Student: The target is an ArsR family transcriptional regulator from Actinomycetes. Its site is mostly helical, formed by stretches near both ends of the chain and a short segment from the middle.

Target sequence: MDESHLLAVVNARHLVDDLQTIRRGWESKITARRNSAVHRVADLLIKHPVINAQLVSDQLHIAIGNVYRYLDPLVEARIIVELTDQGRNRAWRSPEVLSALDAFTERAGRRALFA

Starting minibinder, 64 residues: RLSELFKSGEFIDLVKAMANADKEAVKKTLKKVYKELKKNGELTPKILRFLRFLSRSFGFNIED

This is the structural model for those sequences.
Amino acid sequence: MDESHLLAVVNARHLVDDLQTIRRGWESKITARRNSAVHRVADLLIKHPVINAQLVSDQLHIAIGNVYRYLDPLVEARIIVELTDQGRNRAWRSPEVLSALDAFTERAGRRALFA
Amino acid sequence: RLSELFKSGEFIDLVKAMANADKEAVKKTLKKVYKELKKNGELTPKILRFLRFLSRSFGFNIED
């Protein structure tokens, strides 16, 4: 009915397009075979741009001792970056996905502050 | 910051529902995001204000 509804729809569509573009761009960077769990981790990153081994193991049903071998190609391709402040609690983040989410919330949040 | 929103596994489903202008799907997913963040102690005042703004944009109150 009103302008805020329309803008929320448009901003959401922009984020969906951004995420699709990001995921599609990763296809050329991932050298693993088509059936490798590396691709499933990439899919997971779209939903969870910050991950640790336990989250990956739980969400993808991968034995936790095997998770790191699927993270390595993504780190090498610079799709994810390890967080350096965790010591033994290793975590990785997707800079591209986080940036797209930040841009979305900044656009939508700006209206929330002034509406 | 609104970075705690990204910790909800349901946030992407909310975004997809909004992109489709599906008010009922927005209501369902927004309430899931709200409940998940509240349960995890991640519902900051900024996030609550943002979620309330979204719910009003789609014609409902998040706490109903």

How do they meet?

Tutor: Binder Phe6 and Phe11 lie against the target helix around Leu101, while Val15, Met18 and Ala19 gather around target Ala12. The binder's fourth helix reaches both ends of the target chain. All structures and outcomes here are computed predictions, and none has been checked by experiment.

Student: What happens to the binder with leucine in place of Phe6, tryptophan in place of Phe11, tyrosine in place of Ala19 and asparagine in place of Phe53?

Tutor: This mutant is predicted to bind much more weakly. Three interface phenylalanines change at once, including Phe53, which rests against target Arg111, Ala112 and Ala115. The mutant cannot be placed reliably on the target, so no single substitution can be blamed.

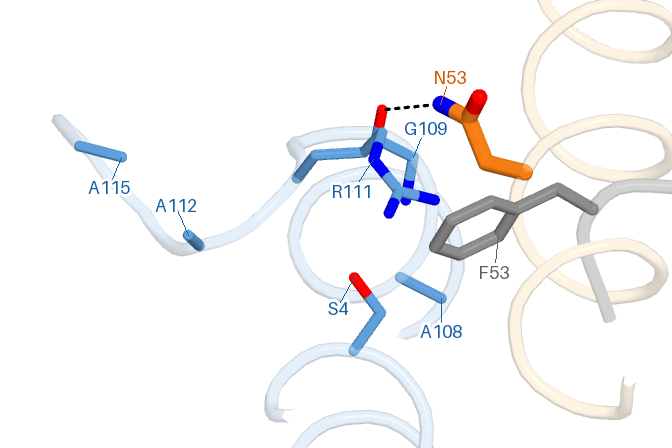
Asparagine in place of binder Phe53 near target Arg111, Ala112 and Ala115, with the old side chain gray, the new one orange and target residues blue. In every panel, a dashed line is a polar contact in that particular model; a bond that most other predictions lack is treated as absent in the text.

Student: And glycine in place of Ser57, in the fourth helix?

Tutor: That is predicted to weaken binding. Serine hydrogen-bonds to target Ser4 and sits against it, whereas glycine only grazes Ser4 and His5. Lost contact or a more flexible helix could be responsible.

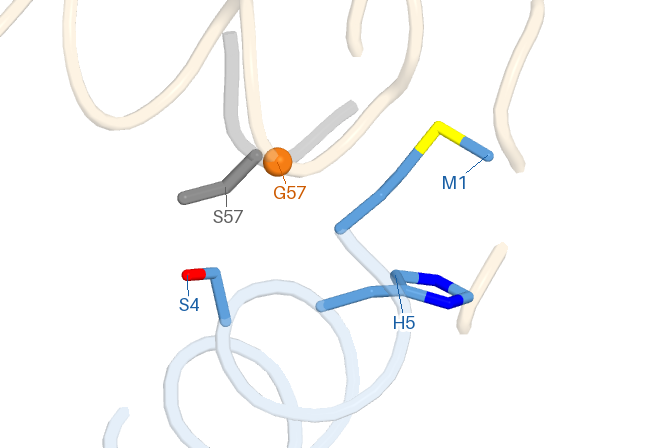
Glycine in place of binder Ser57, with target Ser4 and His5.

Student: What about leucine in place of Phe6 alone?

Tutor: It is expected to be a weaker binder. From the first helix, phenylalanine spans target Leu98, Leu101, Asp102 and Thr105. Leucine reaches Pro49 but keeps only Leu101 from that set, suggesting that it fills this patch less well than a ring. Binder Ser57 also loses its hydrogen bond.

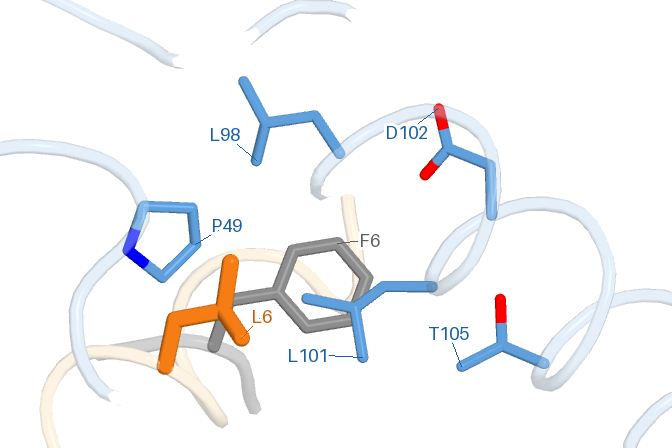
Leucine in place of binder Phe6, with target Pro49, Leu98, Leu101, Asp102 and Thr105.

Student: And tyrosine in place of Phe6?

Tutor: This is predicted to strengthen binding. The ring stays against target Leu98, Leu101 and Thr105, and the residue now hydrogen-bonds to Asp102, Thr105 and the backbone of Leu101 and Asp102. A ring tipped with a hydroxyl seems to suit this partly polar patch. The mutant becomes the working design, on which further substitutions are made and judged.

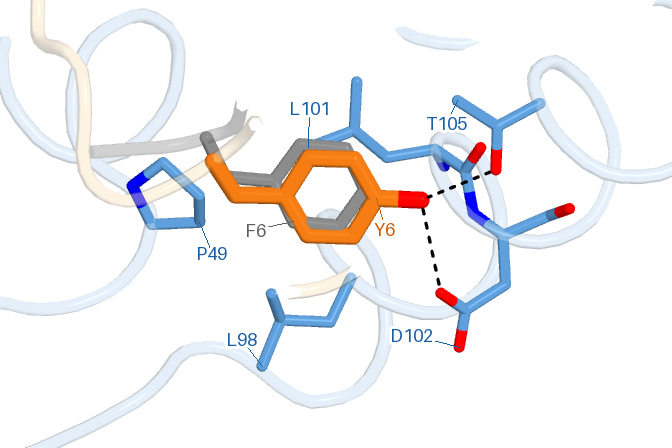
Tyrosine in place of binder Phe6, with target Leu98, Leu101, Asp102 and Thr105.

Student: What does alanine in place of Ser57 do?

Tutor: Predicted binding is about the same, so serine stays. Alanine gives up the hydrogen bond to target Ser4 but still rests against it. Taken with glycine, this suggests that having a small side chain matters more than the bond.

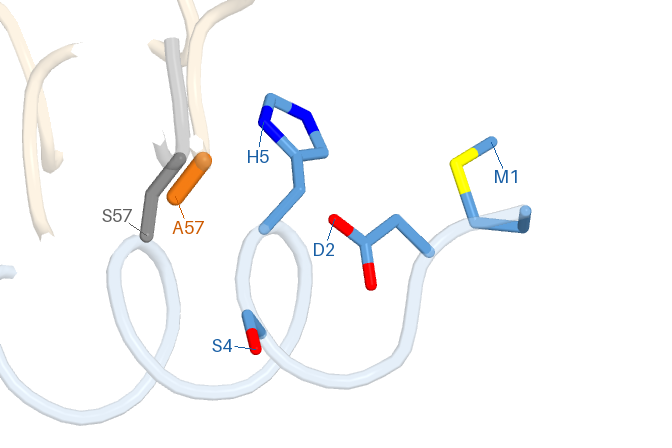
Alanine in place of binder Ser57, with target Ser4 and His5.

Student: How about histidine in place of Ala21, in the loop after the second helix?

Tutor: It is predicted to destabilize the complex. Both residues touch target Val9, so the contacts leave the difference unexplained.

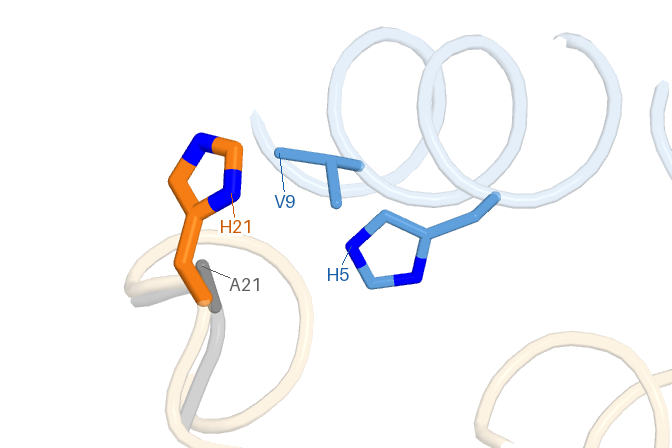
Histidine in place of binder Ala21, with target His5 and Val9.

Student: And aspartate in place of Ala21?

Tutor: That mutant is predicted to bind more tightly and becomes the working design. Aspartate keeps the contact with target Val9 and adds a hydrogen bond to His5. A carboxylate is a good acceptor for histidine, which probably explains the gain, even though binder Phe53 loses touch with target Ala115.

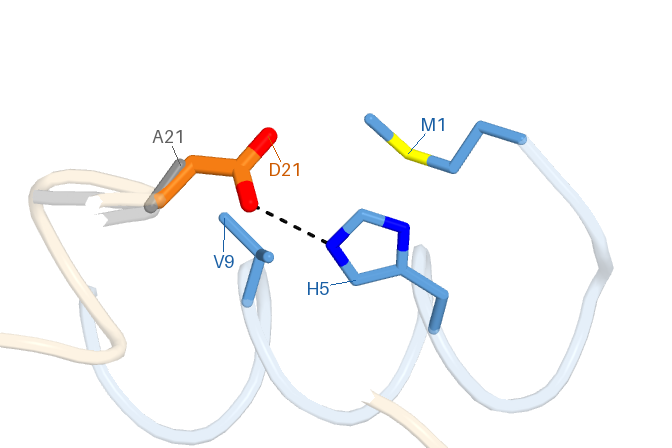
Aspartate in place of binder Ala21, with target His5 and Val9.

Student: What about phenylalanine in place of Leu2, isoleucine in place of Met18, asparagine in place of Ala19 and leucine in place of Phe53?

Tutor: Together they are predicted to weaken binding greatly. Position 2 still meets target Thr105, Ile18 adds target Val9, and Asn19 reaches target Val16 while hydrogen-bonding to Arg13. However, Leu53 only brushes target Leu113, where phenylalanine covers Ser4, Arg111 and Ala112. That loss may contribute, but the substitutions cannot be separated.

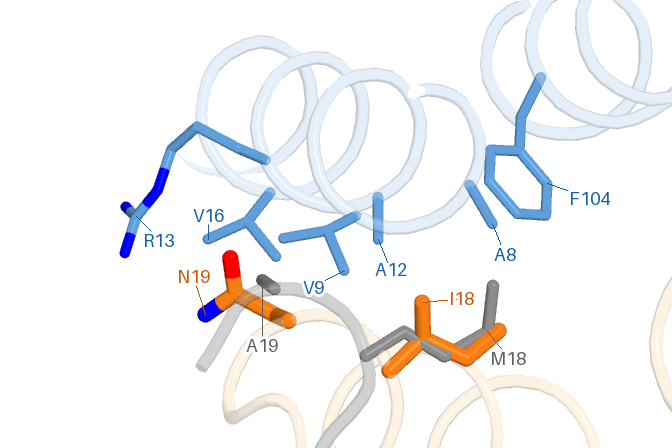
Asparagine in place of binder Ala19 and isoleucine in place of Met18, with target Val9, Ala12, Arg13 and Val16.

Student: And valine in place of Ala19 alone?

Tutor: A much weaker binder is expected. Valine keeps alanine's contacts with target Ala12 and Arg13, including the backbone hydrogen bond. Elsewhere, binder Asp13 loses a salt bridge to target Lys47, and binder Val15 and Phe50 part from target Phe104 and Gly109, respectively. Perhaps a branched side chain in the second helix shifts how the binder sits.

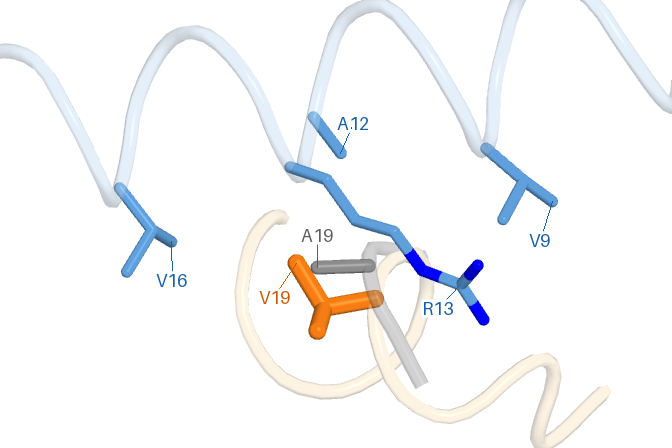
Valine in place of binder Ala19, with target Ala12, Arg13 and Val16.

Student: What comes of tyrosine in place of Leu2, lysine in place of Glu10, tyrosine in place of Ile12 and alanine in place of Ser57?

Tutor: They are predicted to stabilize the complex, and all four enter the working design. In the second helix, Ile12 meets only target Lys47, while the larger tyrosine also reaches Leu19 and Ile46. That added hydrophobic contact is a plausible cause, though it is not isolated. Tyr2 merely skims target Asp102, Lys10 has no lasting partner, and Ala57 settles against target Ser4.

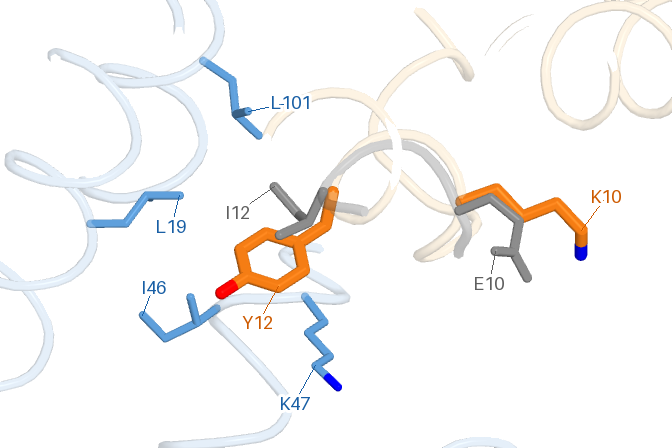
Tyrosine in place of binder Ile12 and lysine in place of Glu10, with target Leu19, Ile46 and Lys47.

Student: And arginine in place of Lys35, in the third helix?

Tutor: Binding is predicted to be essentially unchanged, and lysine remains. Both residues are positively charged, and neither engages the target consistently.

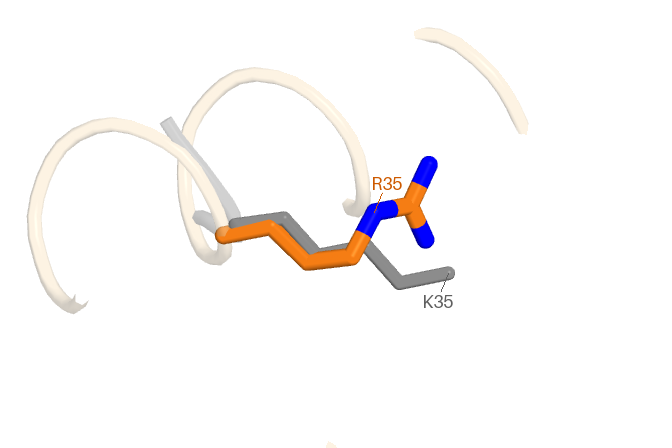
Arginine in place of binder Lys35, with no target residue close enough to draw.

Student: What about leucine in place of Asp21?

Tutor: It is predicted to destabilize the complex severely. Leucine still touches target Val9 but cannot hydrogen-bond to His5, and binder Ala19 loses its backbone bond to target Arg13. Together with histidine, this suggests that the spot favors a short acceptor and tolerates bulk poorly.

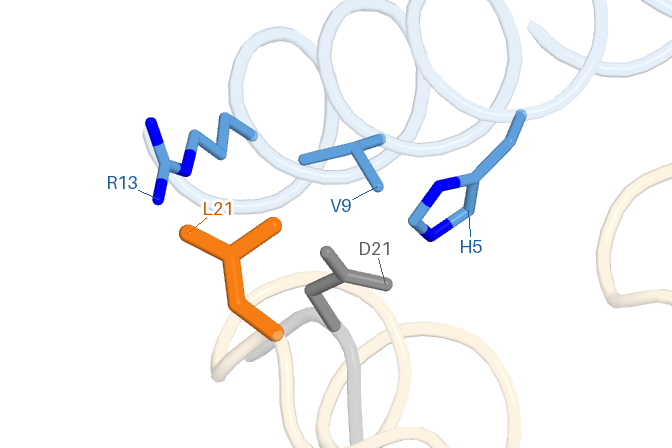
Leucine in place of binder Asp21, with target His5, Val9 and Arg13.

Student: Suppose the binder has phenylalanine in place of Tyr6, serine in place of Lys7, tryptophan in place of Ser8 and serine in place of Asp21?

Tutor: Then it is predicted to bind far more weakly. Trp8 lies against target Lys47, His48, Pro49 and Leu101 and bonds to nearby backbone. But positions 6 and 7 disengage, losing hydrogen bonds to target Asp102, Thr105 and His48, and Ser21 hardly reaches target His5. The new contacts apparently cannot offset those combined losses.

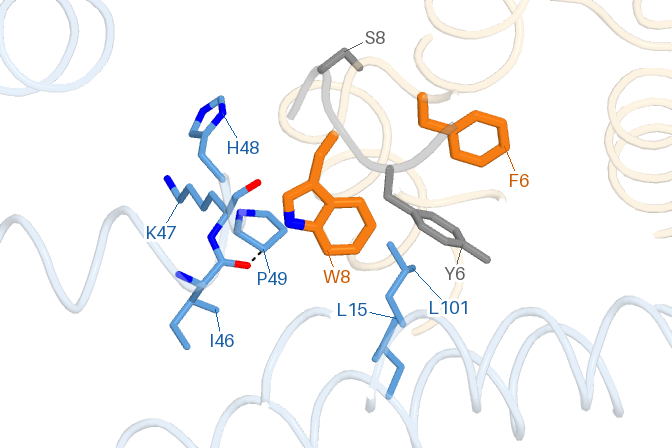
Phenylalanine in place of binder Tyr6 and tryptophan in place of Ser8, with target Lys47, His48, Pro49 and Leu101, and the old binder overlaid on the new pose.

Student: And tryptophan in place of Tyr6, tyrosine in place of Met18, methionine in place of Lys46 and histidine in place of Phe50?

Tutor: This is expected to be a far weaker binder. No trustworthy arrangement emerges, so its contacts are unknown. In the working design, Met18 meets target Ala12 and Phe104, Phe50 meets target Thr105 and Ala108, and Lys46 has no regular partner. Losing the Tyr6 hydroxyl or crowding the interface might contribute.

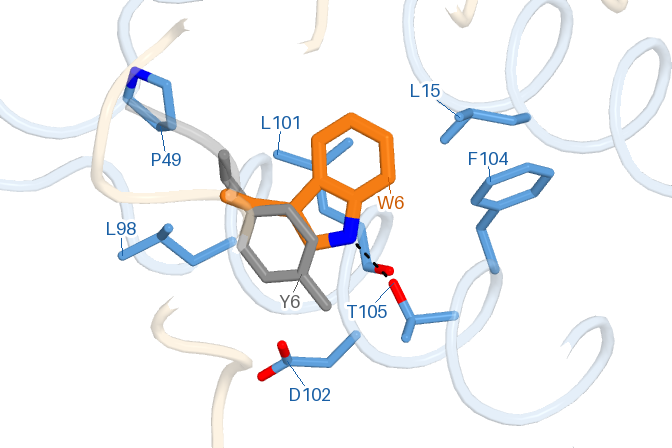
Tryptophan in place of binder Tyr6, with target Leu101, Asp102 and Thr105.

Student: How does lysine in place of Asn40 fare?

Tutor: It makes no appreciable difference to predicted binding and is not kept. Neither residue holds a contact with the target from this third-helix position.

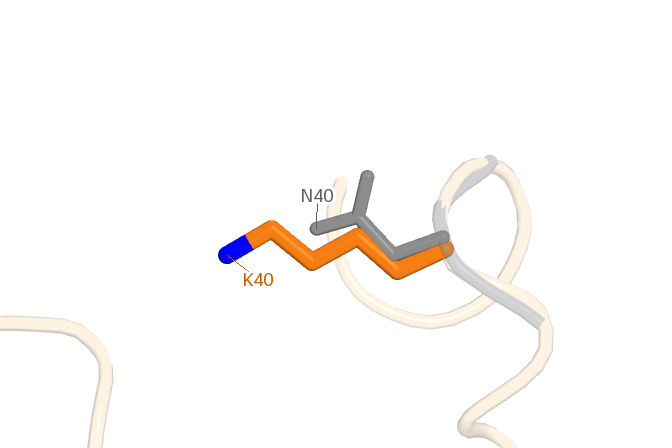
Lysine in place of binder Asn40, with no target residue close enough to draw.

Student: And histidine in place of Tyr2?

Tutor: The mutant is expected to bind about as tightly, so tyrosine stays. From the binder's opening loop, tyrosine grazes target Asp102 and histidine grazes Asp102 and Thr105, so little seems to depend on either.

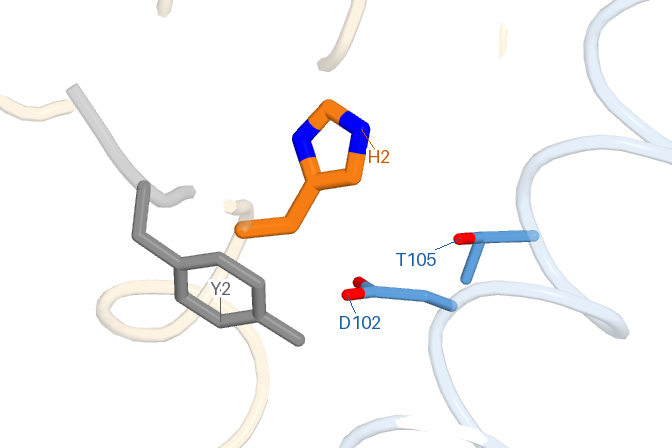
Histidine in place of binder Tyr2, with target Asp102 and Thr105, and the old binder overlaid on the new pose.

Student: What about serine in place of Arg1, methionine in place of Ser3, asparagine in place of Ser8 and leucine in place of Phe50?

Tutor: This set is predicted to strengthen binding and is carried forward. Met3 gains a hydrophobic contact with target Leu98, Leu50 keeps target Ala108 but gives up Thr105, and Ser1 and Asn8 have no persistent partners. Binder Arg49 and Phe53 pick up target Ala112 and Ser4, respectively, while Lys7 loses its backbone bond to target His48. The added packing may explain the gain, but the credit belongs to the group.

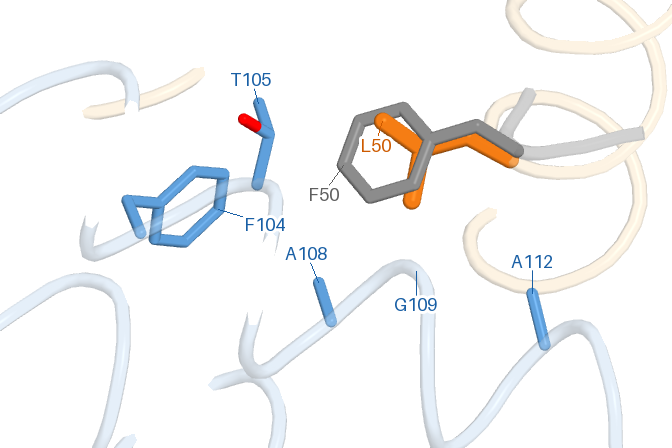
Leucine in place of binder Phe50, with target Thr105, Ala108 and Ala112.

Student: Which design is best overall?

Tutor: That last mutant, which has a confidently modelled interface and is predicted to bind far more tightly than the starting design. It carries Ser1, Tyr2, Met3, Tyr6, Asn8, Lys10, Tyr12, Asp21, Leu50 and Ala57.

Final sequence: SYMELYKNGKFYDLVKAMANDDKEAVKKTLKKVYKELKKNGELTPKILRLLRFLSRAFGFNIED

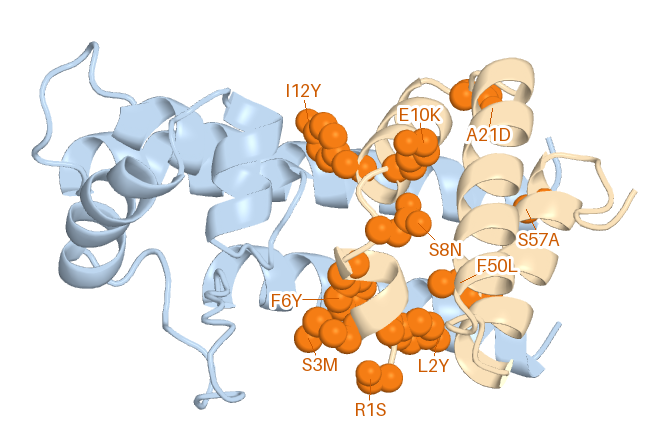
The final complex, with the target pale blue, the binder pale orange and side chains that differ from the start as orange spheres.

Student: So what does this target want from a binder?

Tutor: The predictions favor hydrophobic packing supported by well-placed hydrogen bonds. The clearest cases are tyrosine at binder position 6, facing target Asp102 and Thr105, and aspartate at 21, facing target His5. They also favor alanine at 19 and serine or alanine at 57. Tyrosine at 12 and methionine at 3 extend the interface, though their support comes only from combined substitutions. Binder Phe11, Val15, Met18, Phe53 and Phe58 supply nonpolar contact, but none is varied alone.

The predictions disfavor leucine at 6, valine at 19, histidine or leucine at 21, and glycine at 57, and they show little to gain at third-helix positions 35 and 40, away from the target.